# Shaping a minibinder against a DUF4258 protein

The target, a DUF4258 domain-containing protein from a Campylobacterota bacterium: MIKFTRHSLERMNNRGISKEMIMLTIQYGENIKDKIILNCKIIKNILTKVNVEMKSKLLKLLDKGGITVVMADDASIITVYNCNR

The starting minibinder, 94 residues long: SREERLAREREEMLAIFYRLAVIFHEDGLDDEEISDQFEQARDYALDRYPGFSEREVLEMQLEALEAAMRDEGLGGNPDFNAVRERLKRLIAAA

In silico complex, binder last:
Amino acid sequence: MIKFTRHSLERMNNRGISKEMIMLTIQYGENIKDKIILNCKIIKNILTKVNVEMKSKLLKLLDKGGITVVMADDASIITVYNCNR
Amino acid sequence: SREERLAREREEMLAIFYRLAVIFHEDGLDDEEISDQFEQARDYALDRYPGFSEREVLEMQLEALEAAMRDEGLGGNPDFNAVRERLKRLIAAA
Repeated sequence: MIKFTRHSLERMNNRGISKEMIMLTIQYGENIKDKIILNCKIIKNILTKVNVEMKSKLLKLLDKGGITVVMADDASIITVYNCNR
Repeated sequence: SREERLAREREEMLAIFYRLAVIFHEDGLDDEEISDQFEQARDYALDRYPGFSEREVLEMQLEALEAAMRDEGLGGNPDFNAVRERLKRLIAAA
């Protein structure tokens, strides 16, 4: 089960990273060890395969360059940040 | 025992923070981004390991960061020097 603290969600929102974007990354992202990466290449590959609402959300994420999620062994989210840079 | 559990949990947190420093270096985060992510990781740690204070978690982050700087070659990156000094200030204030 995915777990967030209230403070963690607040910080993510202030940086423009929503809980929804994190859940999309977990769903569609590429797993590399303890990271899940949803970069621009991966987003572009799925844009034509999703409904209009999801496409809009993925386009916003594409505009930010994608995100990386770092998870603990117990499926808790430790950190999240934009993977572009 | 309680002692054994706390020692295990300390080692778990040190390993997490060490690995995060390496990840942030590999991914090219700057000092502000690294500090933000260490703050987020502290929120995680305080929730997951309630037997530790914020000061204790900050001290473990500093310990892990200094170990990573020594052992993983992060010490040449000025962003990590800035993060180390910021952690020291946070510890002094905690």

The target's site included strand residues Lys35, Val70, Ile78, Thr79 and Tyr81, a helix bearing Arg11 and Arg15, and neighbouring loops. The binder met it with two helices and their connecting loop. All structures and changes in binding described here were predicted, not measured.

Each design made two swaps in the best design so far, so the role of either swap could only be inferred.

## The target's loops and arginine-bearing helix

In silico, swapping arginine 19 to tyrosine and tyrosine 44 to arginine sharply lowered affinity. Binder Arg19 had formed a salt bridge with target Asp34, while Tyr44 lay against target Ala72, Ser76 and Ile78. The variant could not be placed reliably, perhaps because it gave up an ion pair and brought charge to a largely nonpolar patch.

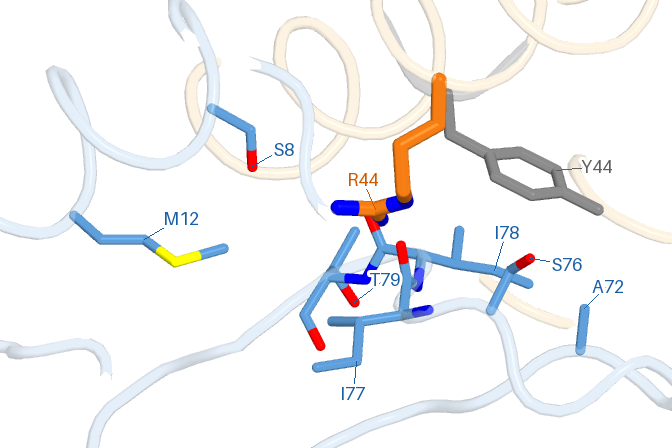
Tyrosine 44 (gray) to arginine (orange), overlaid on the earlier pose, with target residues including Ala72, Ser76 and Ile78 in blue. Here and below, any dashes link polar atoms that lie close in one sampled model; the description keeps to bonds found in a majority of the models.

The design with isoleucine 16 to valine and glutamate 39 to arginine was predicted to lose affinity. Valine preserved the contact with target Ile78. Binder position 39, however, went from pairing with target Arg11 to facing it with like charge, the likelier cost.

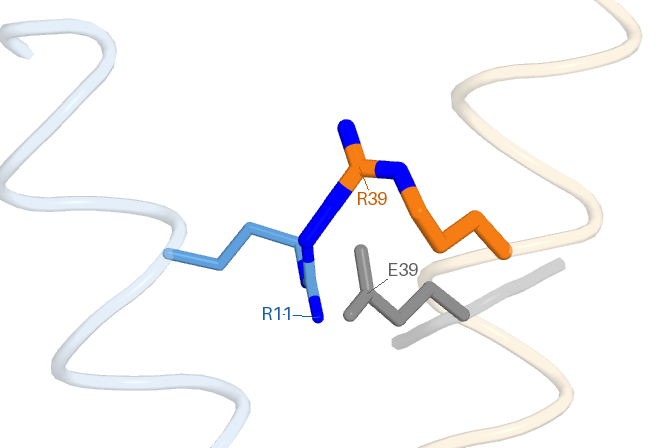
Glutamate 39 to arginine, with target Arg11.

For glutamate 33 to serine with alanine 41 to asparagine, computed affinity fell. The binder lost Glu33's salt bridge to target Arg85. Asn41, like the alanine, only grazed target Ile78 and Thr79, apparently offering little in return.

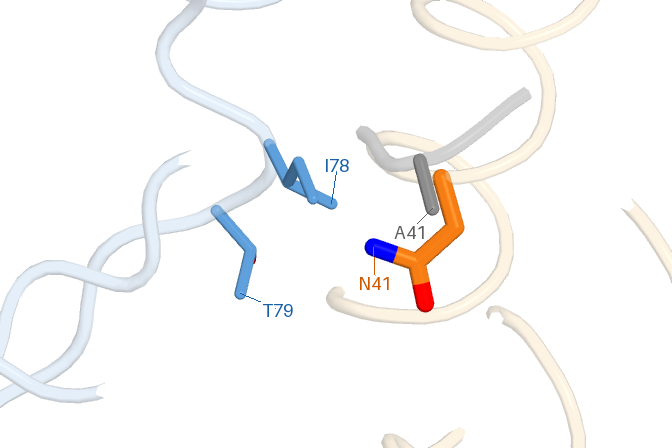
Alanine 41 to asparagine, with target Ile78 and Thr79.

The modelled verdict on glutamate 39 to tyrosine and aspartate 43 to asparagine was weaker binding. Both acids had paired with target Arg11; now Tyr39 had no lasting partner and Asn43 rested against target His7. Binder Asp36 picked up salt bridges to both target arginines, seemingly without covering the loss.

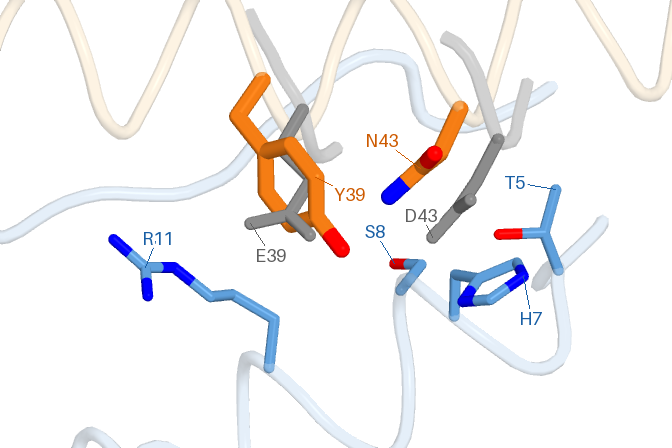
Aspartate 43 to asparagine and glutamate 39 to tyrosine, with target His7 and Arg11.

Isoleucine 23 to aspartate with glutamine 40 to aspartate registered an improvement in predicted affinity. Binder Gln40 had touched target Met12 and Thr79 and hydrogen-bonded to the Val80 backbone. Asp40 formed salt bridges with target Arg11 and Arg15 and a hydrogen bond to Thr79. Binder Asp23 kept the isoleucine's contact with target Lys35 and added a salt bridge to it, despite lying near target Asp34. Binder Glu26 also engaged that lysine. Matching the site's positive charges probably helped, and both swaps were carried forward.

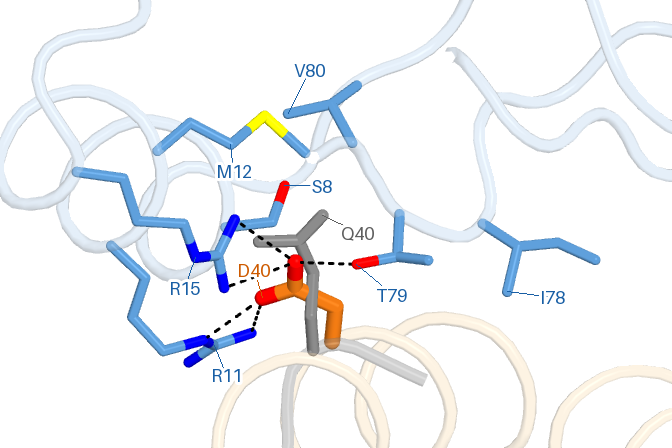
Glutamine 40 to aspartate, with target Arg11, Met12, Arg15 and Thr79.

## Around target Lys33, Asp34 and Ile78

Incorporating arginine 19 to glutamine and aspartate 47 to isoleucine boosted computed affinity. Binder Gln19 gave up the salt bridge to target Asp34 and only brushed it and Lys33. Ile47 grazed target Thr5, where the aspartate no longer had a lasting contact. These contacts did not explain the gain. Both swaps joined the best design so far.

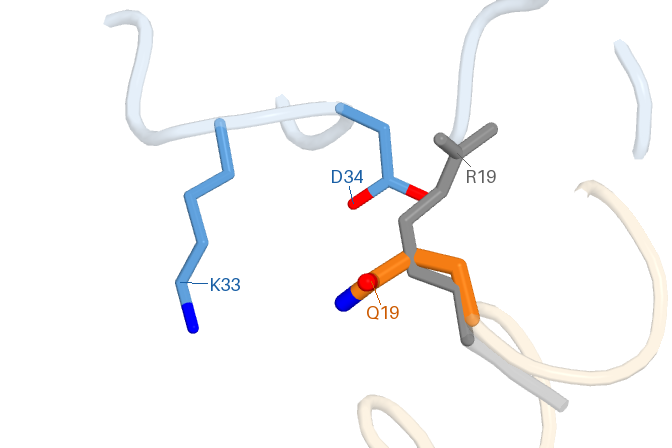
Arginine 19 to glutamine, with target Lys33 and Asp34.

In silico, glutamate 26 to alanine with alanine 41 to leucine lowered affinity. Binder Glu26 had paired with target Lys33 and Lys35, which a short, neutral alanine could not do. Leu41 reached target Thr79, but binder Leu20 and Phe24 lost strand contacts, suggesting that the added bulk disturbed nearby packing.

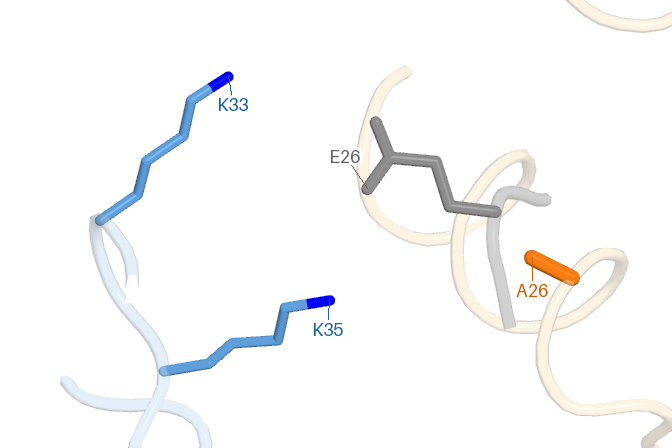
Glutamate 26 to alanine, with target Lys33 and Lys35.

The design with glutamine 19 to arginine and alanine 41 to phenylalanine was predicted to lose much affinity. No dependable bound arrangement emerged. Because earlier designs had accommodated Arg19, suspicion fell on the large ring, placed where alanine had just skimmed target Ile78.

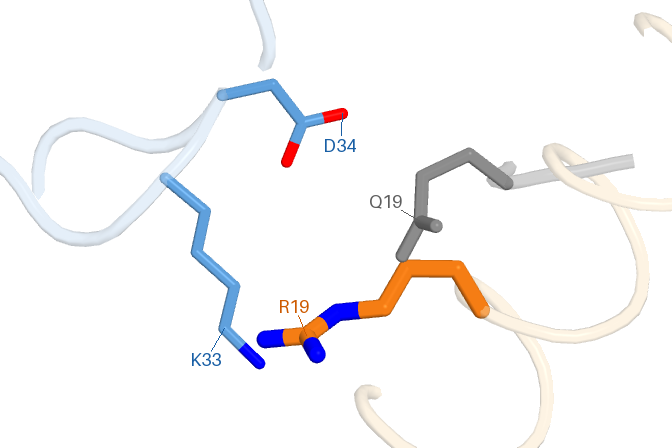
Glutamine 19 to arginine, with target Lys33 and Asp34.

For leucine 20 to arginine with leucine 29 to phenylalanine, computed affinity fell steeply. Binder Leu20 had covered target Val70 and Ile78, and Leu29 had leaned on target Tyr81 and Arg85. The variant's placement was uncertain, but burying a charge against hydrophobic side chains was a plausible penalty.

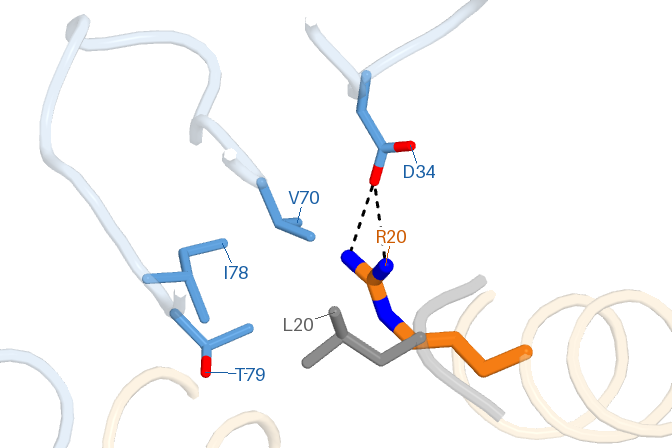
Leucine 20 to arginine, with target Asp34, Val70 and Ile78.

## Around target Thr79

The modelled verdict on aspartate 23 to methionine and aspartate 40 to isoleucine was much weaker binding. Binder Met23 kept touching target Lys35 and reached Val70, while Ile40 settled against target Ser8, Met12 and Thr79. This packing apparently could not replace Asp40's salt bridges and hydrogen bond.

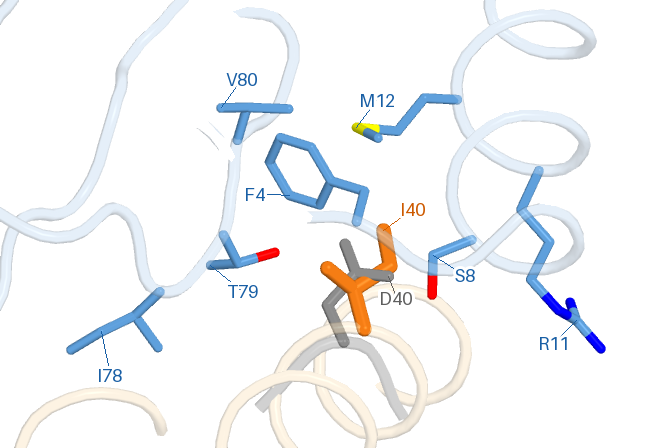
Aspartate 40 to isoleucine, with target Ser8, Arg11, Met12 and Thr79.

Glutamine 37 to threonine with aspartate 43 to histidine registered about the same predicted affinity as the best design so far. Binder Thr37 stayed against target Thr79 and Tyr81 but lacked glutamine's hydrogen bonds to Arg15 and Thr79. His43 exchanged bonds with target Thr5, Ser8 and Arg11 for packing and a hydrogen bond with target His7, perhaps an even trade. Neither swap was kept.

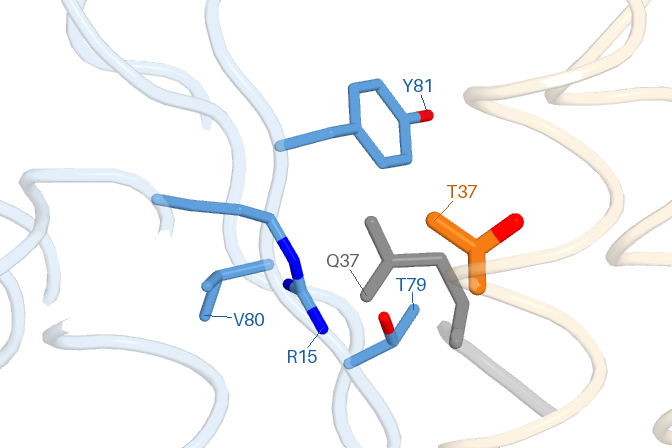
Glutamine 37 to threonine, with target Arg15, Thr79 and Tyr81.

Incorporating phenylalanine 17 to leucine and glutamine 37 to serine boosted computed affinity. The small serine still hydrogen-bonded to target Thr79 while letting go of Arg15 and Tyr81. Binder position 17 had no persistent target contact before or after, so the contacts left the gain unexplained. This became the best design so far.

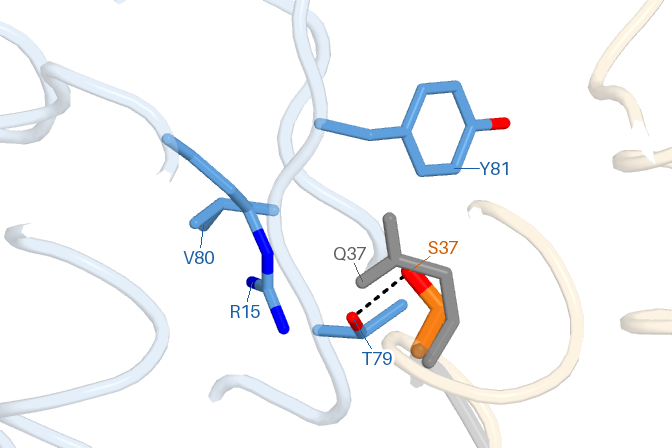
Glutamine 37 to serine, with target Arg15, Thr79 and Tyr81.

## Target Lys35, Tyr81 and the Ile78 patch

In silico, glutamate 26 to leucine with aspartate 27 to histidine greatly lowered affinity. Both binder acids had formed salt bridges with target Lys35, and neither replacement did. His27 still lay against target Tyr81 but lacked aspartate's hydrogen bond to it, suggesting that contact alone was insufficient here.

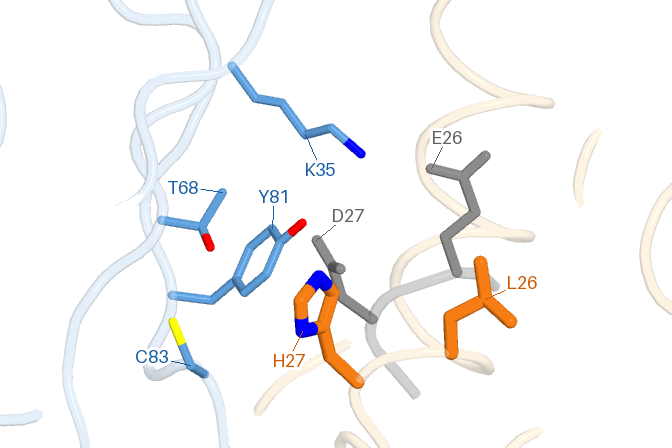
Aspartate 27 to histidine and glutamate 26 to leucine, with target Lys35 and Tyr81.

The design with glutamate 26 to methionine and alanine 41 to leucine was predicted to lose affinity heavily. Binder Met26 abandoned target Lys35 and merely skimmed Arg85. Leu41 pressed against target Ile78, while binder Asp36 lost its hold on target Arg11 and Arg15. Lost charge pairing, crowding or both could have been responsible.

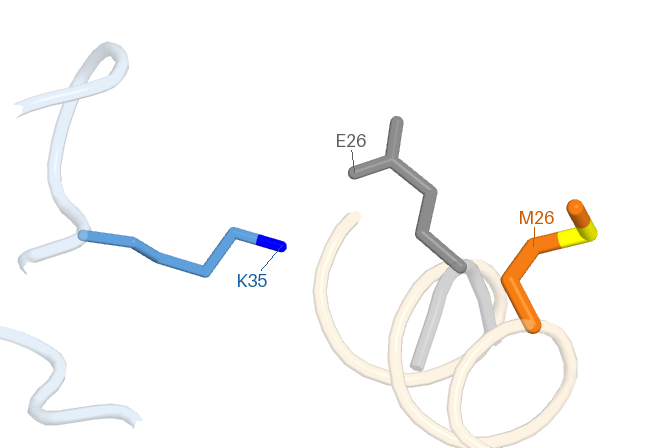
Glutamate 26 to methionine, with target Lys35.

For aspartate 27 to arginine with glutamate 39 to glutamine, computed affinity fell sharply. Binder Arg27 lay along target Tyr81 and Cys83, but target Lys35 lost its salt bridges to binder positions 26 and 27. Neutral Gln39 touched target Arg11 without the former ion pair. Attraction probably weakened at both positive patches.

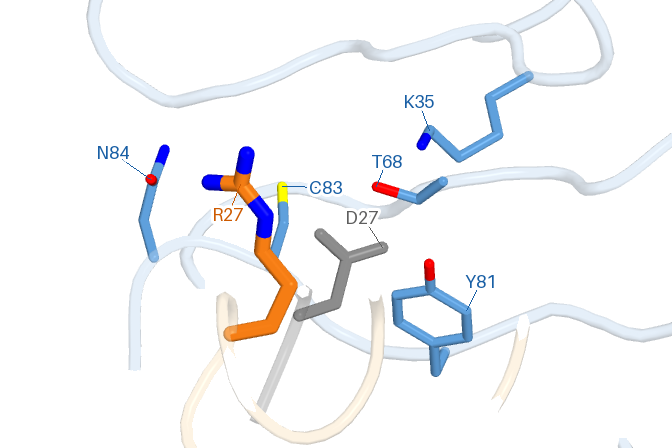
Aspartate 27 to arginine, with target Lys35, Tyr81 and Cys83.

The modelled verdict on glutamate 33 to histidine and tyrosine 44 to leucine was far weaker binding. Neither side chain at binder position 33 held a target contact here. Leu44 retained target Ser76 and Ile78 but missed Ala72, suggesting that the broader ring covered this patch better. Binder Asp36 also lost its arginine contacts.

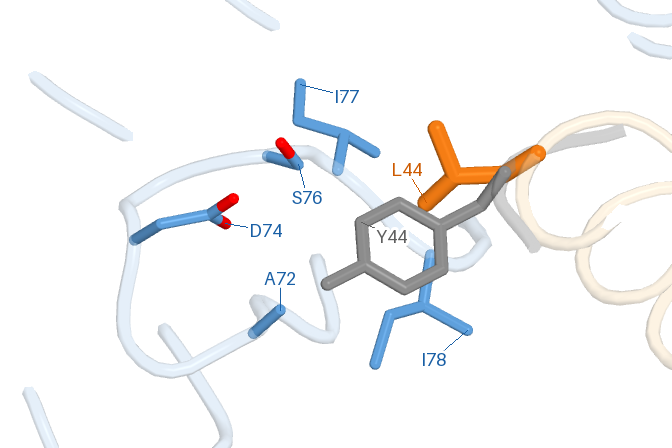
Tyrosine 44 to leucine, with target Ala72, Ser76 and Ile78.

## The whole interface

The best design overall was: SREERLAREREEMLAILYQLAVDFHEDGLDDEEISDSFEDARDYALIRYPGFSEREVLEMQLEALEAAMRDEGLGGNPDFNAVRERLKRLIAAA

It carried phenylalanine 17 to leucine, arginine 19 to glutamine, isoleucine 23 to aspartate, glutamine 37 to serine, glutamine 40 to aspartate and aspartate 47 to isoleucine. It was predicted to bind far better than the start, through a confidently modelled interface.

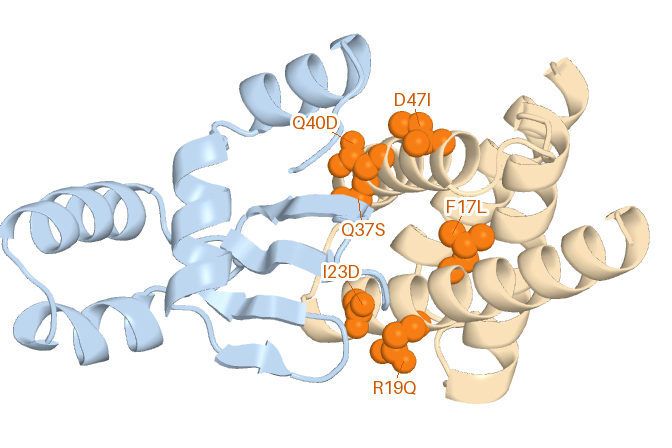
The final complex, with the target pale blue, the binder pale orange and side chains that differ from the start as orange spheres.

The predictions favored acidic side chains at both of the target's positive patches. Binder Asp36, Glu39, Asp40 and Asp43 faced target Arg11 and Arg15, although histidine at 43 was tolerated in one pairing. Binder Asp23, Glu26 and Asp27 gathered around target Lys35.

They also favored keeping nonpolar and aromatic packing: binder Leu20 on target Val70, Phe24 and Leu29 on target Tyr81, and Tyr44 across target Ala72, Ser76 and Ile78. A small hydroxyl side chain at binder position 37 sufficed beside target Thr79.

The binder changes they disfavored, always seen alongside a second swap, were removing the acids at 26, 27, 39 or 40, putting arginine at 20, replacing the ring at 44, and enlarging Ala41.